The target was an antibiotic biosynthesis monooxygenase from Bacteroidota, possibly a single domain of it: MNKKEIYVYAKWQVKVGKLNDVLQIMKEASQKSAEEKGNLFYKIHQSKTDENTLILFEGYENESAVESHRNSEHYKTLVLEQVLPLLENREVIVMNSLF

The starting binder was a nanobody (VHH): DVQLVESGGGLVQAGGSLRLSCAASGFTSSKDLMYWGRQAPGKGREWVSGIYVEDLKPYYADSVKGRFTISRDNAKNTLYLQMNNLKPEDTALYYCARIVLGLEDKEYWGQGTQVTVSS

The two are predicted to dock like this:
Amino acid sequence: MNKKEIYVYAKWQVKVGKLNDVLQIMKEASQKSAEEKGNLFYKIHQSKTDENTLILFEGYENESAVESHRNSEHYKTLVLEQVLPLLENREVIVMNSLF
Amino acid sequence: DVQLVESGGGLVQAGGSLRLSCAASGFTSSKDLMYWGRQAPGKGREWVSGIYVEDLKPYYADSVKGRFTISRDNAKNTLYLQMNNLKPEDTALYYCARIVLGLEDKEYWGQGTQVTVSS
């Protein structure tokens, strides 16, 4: 039986002075993302050595669940329209589970 | 192959106008977000204005509201930024970017076009 679960790693470099704004927005965005039918988890982590570096780790039941997330109103309005302007950089890696 | 190519930059007096263009080629998705950003010498990147390809809903940074207008000609695959009432602080390298919404959520950038506003 092939695994179909999809995991997402995202690294966000937050602009100096914008961390609290990003965290406030992400309280709602993470709650709504975790409530999506195909979401397995949605976790946000802060680097212990750089307070402005956030790591997101997300799980989805399949590719269709990831597609639904990317097209959701909360992803568009909160992440793309509000968080993205507050980042210096972001890196996104979509992953299969190997072990 | 995907490509984004900016044009329309130049030198302009304060209070003047410029229209930037970003020609896109090779993209097949219609559900993308496109946006303009800028970077002044020695400063970090600043997000300026965005628009969704599918519904053409625009949005703007507070610093440019009322002066800049983003638009897109879907037939020509070209993004525009009309910049009016330019100020010296608008001097920057202006670049367009495109986020292909979907599984990969990939982001692509152009190389930028220089805008210089003299007083």

The site was largely helical. The target's Val66, Leu80, Leu84 and Pro85 offered nonpolar surface among the polar side chains of Glu63, Glu67, Arg70, Asn71, Lys76 and Glu81, while strands contributed Arg90 and Val94. Residues are numbered sequentially along each chain, without an antibody scheme. All structures and changes in binding were computed, and none was measured. Each mutant was compared with the reference, the highest-ranked design up to that point, beginning with the starting nanobody.

The edit L103K, in CDR3, was predicted to be strongly deleterious. The binder's Leu103 had rested against the target's Glu63, Val66 and Val94, whereas the lysine mutant could not be placed reliably. A charge beside two valines was probably costly, even with a glutamate nearby.

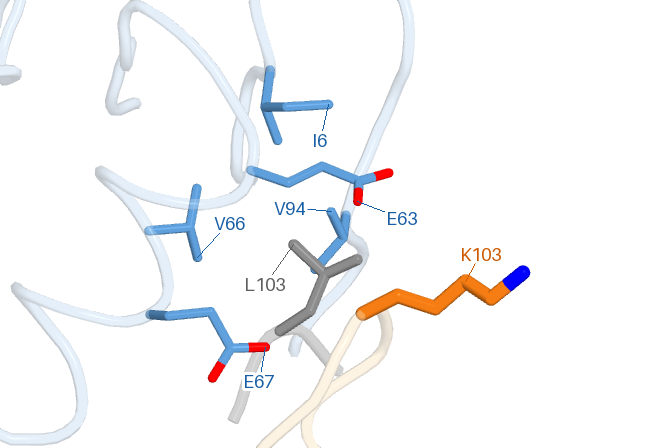
L103K is overlaid on the earlier design's pose, with the old side chain gray, the new one orange, and target residues including Glu63, Val66 and Val94 blue. Here and below, any dashes link polar atoms that lie close in one sampled model; some don't hold up in repeat predictions, and the text doesn't count them.

Y52D, in CDR2, was also predicted to be strongly deleterious. The tyrosine had lain against the target's Lys76 and Glu81, hydrogen bonding to Glu81 and to the Lys76 backbone. Aspartate left the binding mode uncertain, plausibly because it removed the ring and brought a negative charge toward Glu81.

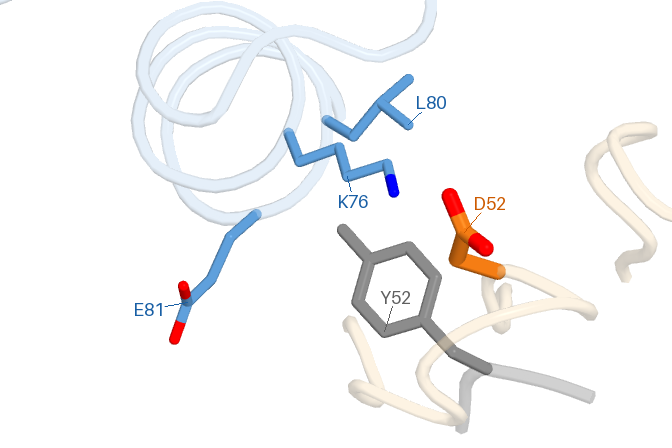
Y52D is shown with target Lys76, Leu80 and Glu81.

For G102D, in CDR3, the prediction was neutral, and the reference stood. Glycine and aspartate both made a backbone hydrogen bond to the target's Arg70, and the new carboxylate gained no salt bridge.

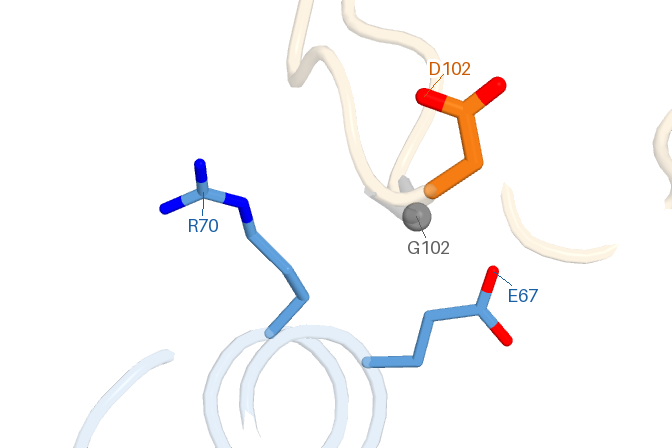
G102D is shown with target Glu67 and Arg70.

The neighboring edit L101H was predicted to be highly deleterious. The binder's Leu101 had made a hydrophobic contact with the target's Leu80. No dependable complex emerged with histidine, whose flat, polar ring may have fitted this spot poorly.

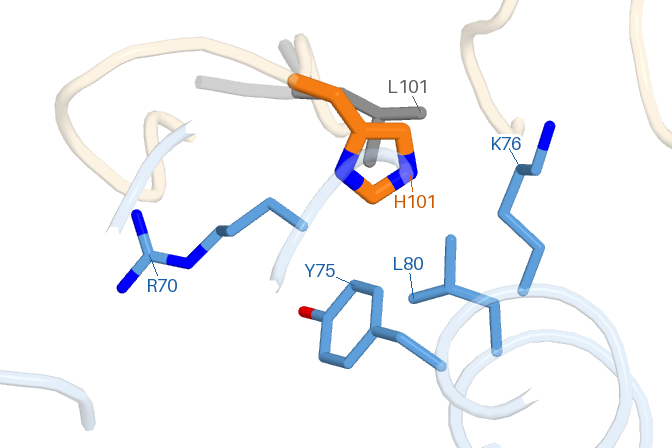
L101H appears beside target Arg70, Tyr75, Lys76 and Leu80.

Together, G102T and L103V were predicted to be beneficial, and this mutant became the reference. Thr102 kept the backbone bond to the target's Arg70. The shorter Val103 stayed against target Glu63 and Val66, exchanged Val94 for Glu67, and added its own backbone bond to Arg70. The binder's Leu101 also gained a backbone bond to target Asn71. The loop seemed to sit better along the helix, though neither edit could be credited alone.

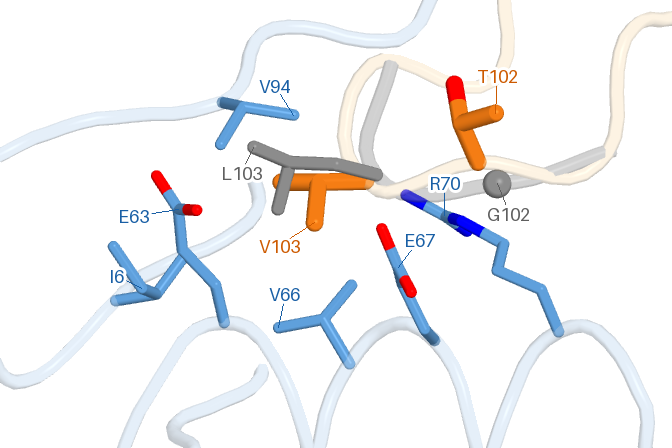
G102T and L103V are shown with target residues including Glu63, Val66, Glu67 and Arg70.

K31E, a charge reversal in CDR1, was predicted to be strongly deleterious. Lysine had only grazed the target's Asn71, and glutamate merely brushed Asn71 and Lys76, so direct contacts did not explain the loss. Longer-range repulsion from the site's glutamates was one possibility.

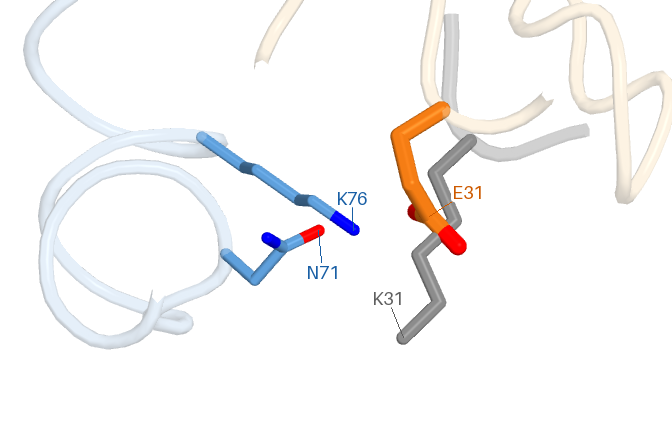
K31E is shown with target Asn71 and Lys76.

Combining Y35G in CDR1 with Y52H gave a strongly deleterious prediction. Gly35 lost the tyrosine's contact with the target's Leu84, although the binder's Trp47 now reached that residue. His52 still hydrogen bonded to target Glu81 but no longer to the Lys76 backbone. Elsewhere, binder Lys57 gained a salt bridge to Glu81, and binder Arg45 lost its backbone bond to target Lys15. Either missing tyrosine could have been responsible.

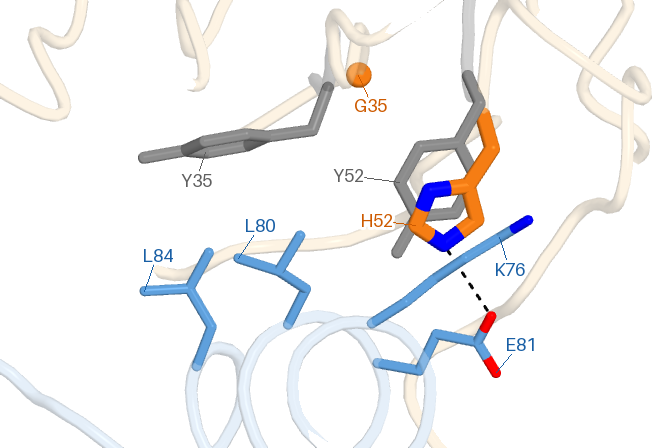
Y35G and Y52H appear with target Lys76, Leu80, Glu81 and Leu84.

The mutant carrying Y35V and L101V was predicted to be highly deleterious and had no well-defined placement on the target. The edits shortened side chains that had met the target's Leu84 and Leu80, respectively, suggesting that hydrophobicity without sufficient reach was inadequate at one or both positions.

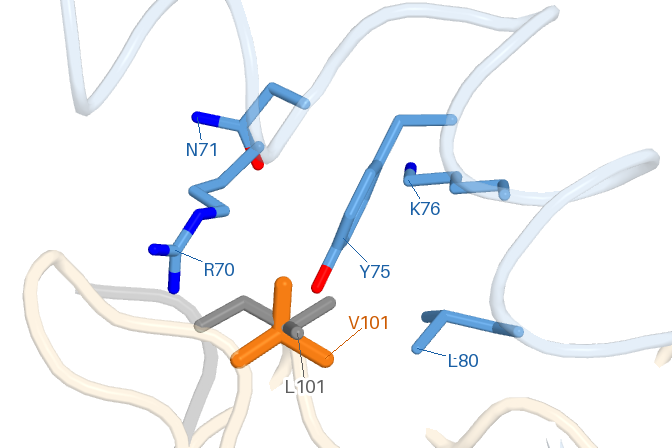
L101V is shown with target Arg70, Asn71, Tyr75, Lys76 and Leu80.

P58A in CDR2 and D105G in CDR3 were jointly predicted to be beneficial, and both were carried forward. Position 58 had no lasting contact before or after. Asp105 had formed salt bridges with the target's Arg70 and Arg90 and a hydrogen bond with its Tyr75, all of which glycine gave up. The binder's Val103 also left target Glu67, while its Lys57 gained a salt bridge to target Glu81. These contacts did not readily explain the improvement; greater backbone freedom in either loop may have helped.

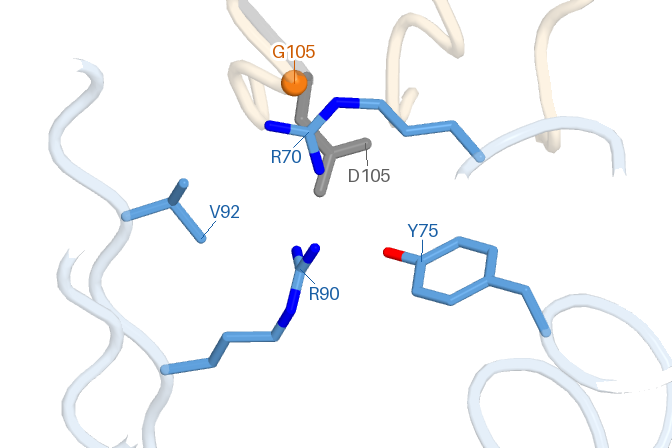
D105G is shown with target Arg70, Tyr75, Arg90 and Val92.

D32A, in CDR1, was predicted to be beneficial and joined the reference. Neither residue engaged the target consistently, and the only contact change was that binder Leu101 parted from target Leu80. The benefit was presumably indirect, perhaps arising from less negative charge facing a glutamate-rich site, which would also fit K31E.

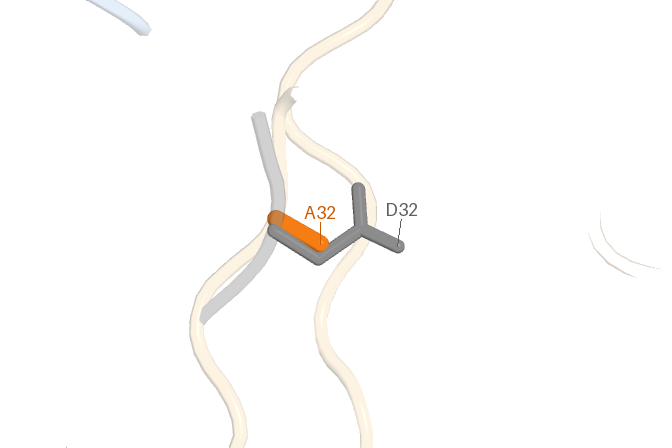
D32A is shown with no target residue near enough to draw.

The pair Y59W and T102L was predicted to be deleterious. Trp59, in CDR2, lay against the target's Glu81 as tyrosine had, while Leu102 kept the backbone bond to target Arg70 and added contact with Glu67. No lost interaction accounted for the result, although extra bulk at either position might have been awkward.

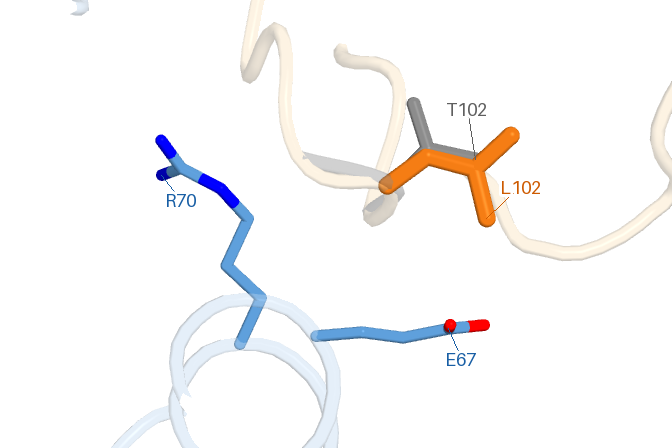
T102L appears beside target Glu67 and Arg70.

Y52W was predicted to be neutral and was not retained. Like the reference tyrosine, tryptophan covered the target's Lys76, Leu80 and Glu81 and hydrogen bonded to Glu81. The bond to the Lys76 backbone disappeared, but binder Leu101 settled against target Asn71 and Lys76, and binder Arg45 gained a backbone bond to target Glu88. Another large aromatic hydrogen bond donor apparently served about as well.

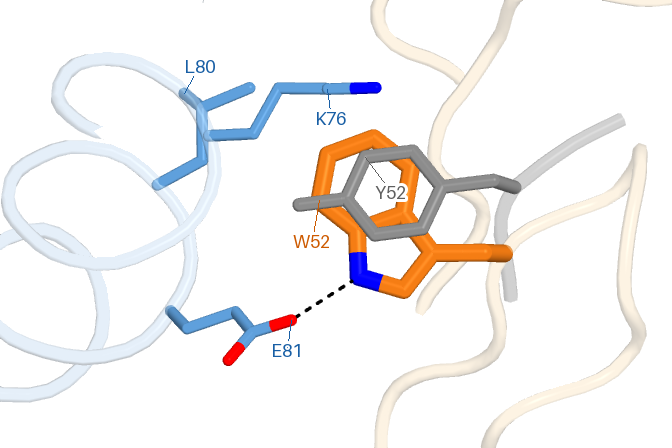
Y52W is shown with target Lys76, Leu80 and Glu81.

A strongly deleterious effect was predicted for Y52E with V103Y. Glu52 retained only a glancing contact with the target's Lys76. Tyr103 preserved valine's interactions, reached target Val94 and hydrogen bonded to Glu63. The contacts and the earlier Y52D result pointed to the acid at position 52 as the likelier cause.

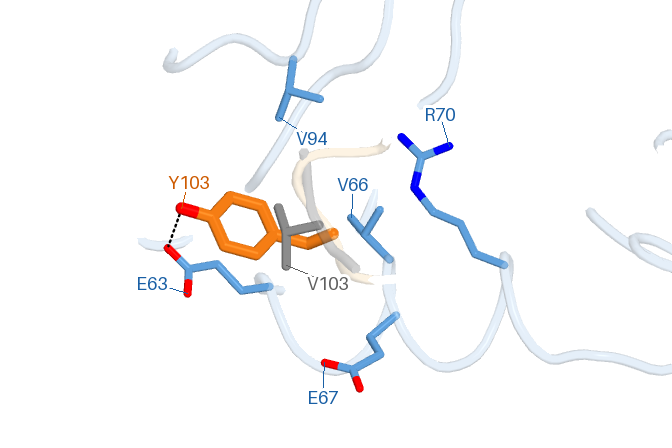
V103Y is shown with target Glu63, Val66, Glu67, Arg70 and Val94.

V103F alone was predicted to be neutral, so valine stayed. Phenylalanine maintained contact with the target's Glu63 and Val66 and the backbone bond to Arg70, and extended to Val94. This patch seemed to have room for a ring without rewarding it.

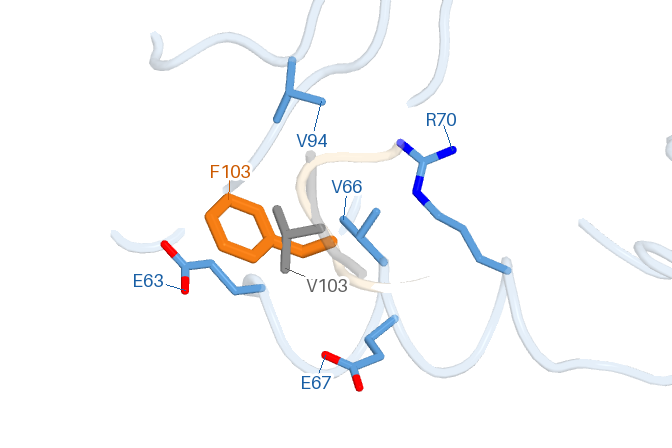
V103F appears with target Glu63, Val66, Glu67, Arg70 and Val94.

The prediction for V100G with E104S, both in CDR3, was likewise neutral, and neither was kept. Before and after, position 100 only skimmed the target's Arg70, and position 104 its Arg70, Val92 and Val94, consistent with minor roles at the interface.

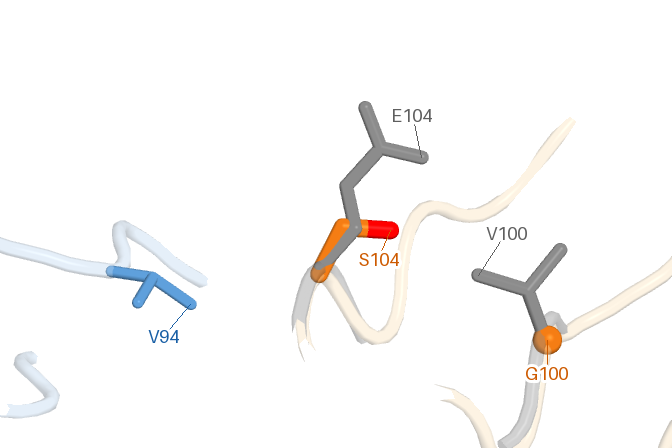
V100G and E104S are shown with target Val94.

L101F was predicted to be deleterious. Phenylalanine kept the backbone bond to the target's Asn71 and pressed against its Arg70, Asn71, Lys76 and Leu80. More contact thus did not mean a better design, possibly because a rigid ring crowded these mostly polar neighbors.

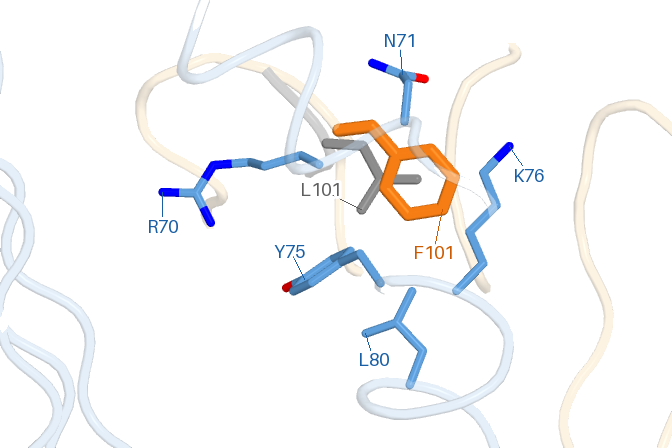
L101F is shown with target Arg70, Asn71, Tyr75, Lys76 and Leu80.

K31N combined with V103E was predicted to be highly deleterious. Asn31 gained a hydrogen bond to the target's Asn71, but the binder's Leu101 lost its own. Glu103 held the backbone bond to target Arg70 while losing contact with Glu63 and Val66. Repulsion from Glu63 was a plausible cause, though removal of the binder's Lys31 could also have contributed.

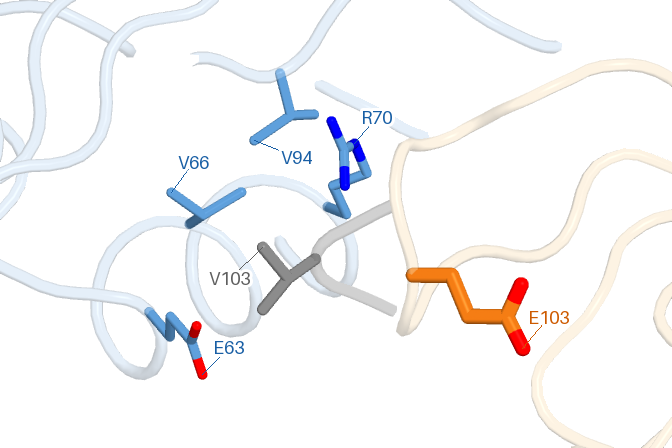
V103E appears beside target Glu63, Val66, Arg70 and Val94.

V100I with L101I was predicted to be strongly deleterious. Ile100 remained marginal to the target's Arg70, and Ile101 kept the backbone bond to its Asn71. The binder's Arg45 and Tyr59 even gained hydrogen bonds to target Glu88 and Leu80, respectively. The contacts left the loss unexplained, but branching near the backbone at position 101 was a feature shared with the L101V mutant.

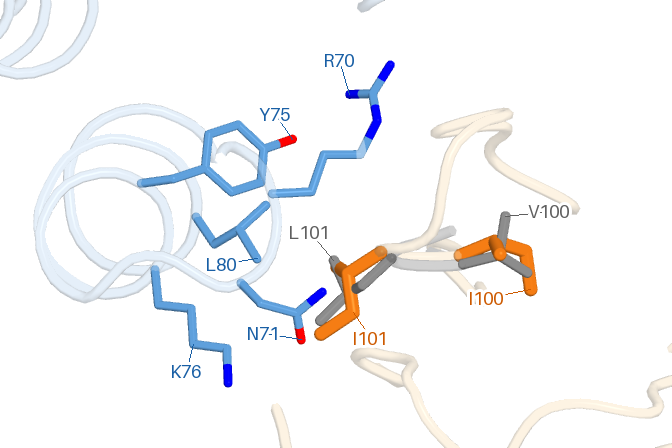
V100I and L101I are shown with target Arg70, Asn71, Tyr75, Lys76 and Leu80.

The best design overall carried D32A, P58A, G102T, L103V and D105G. It ranked far above the start in predicted binding and had a confidently modelled interface.

Its sequence was: DVQLVESGGGLVQAGGSLRLSCAASGFTSSKALMYWGRQAPGKGREWVSGIYVEDLKAYYADSVKGRFTISRDNAKNTLYLQMNNLKPEDTALYYCARIVLTVEGKEYWGQGTQVTVSS

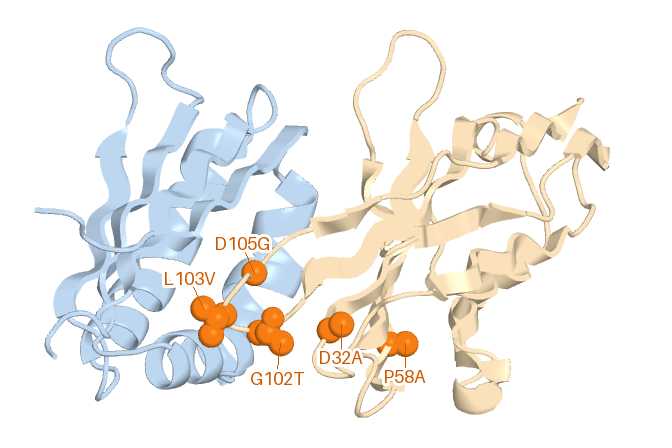
The final complex is shown with the target pale blue, the binder pale orange, and side chains that differ from the start as orange spheres.

Against this target, the predictions favored a binder whose CDR3 positions 101 to 103 made backbone hydrogen bonds to the target's Asn71 and Arg70. Leucine was preferred at 101, a modest side chain such as threonine suited 102, and a hydrophobic one, valine or phenylalanine, suited 103 beside target Val66. Binder position 52 called for a large aromatic donor, tyrosine or tryptophan, across target Lys76, Leu80 and Glu81.

Around these positions, the binder's Leu33 met target Leu80, its Tyr35 and Ile99 met Leu84, its Trp47 met Pro85, and its Tyr59 met Glu81. Binder Lys57 and Glu107 formed salt bridges with target Glu81 and Arg90, and binder Arg45 hydrogen bonded to target Lys15 and Asn89, although none of these was tested singly. The predictions disfavored acids at binder positions 31, 32 and 52, charge at 103, and rings at 101. On the weaker evidence of paired edits, they also argued against shrinking Tyr35 or placing valine or isoleucine at 101.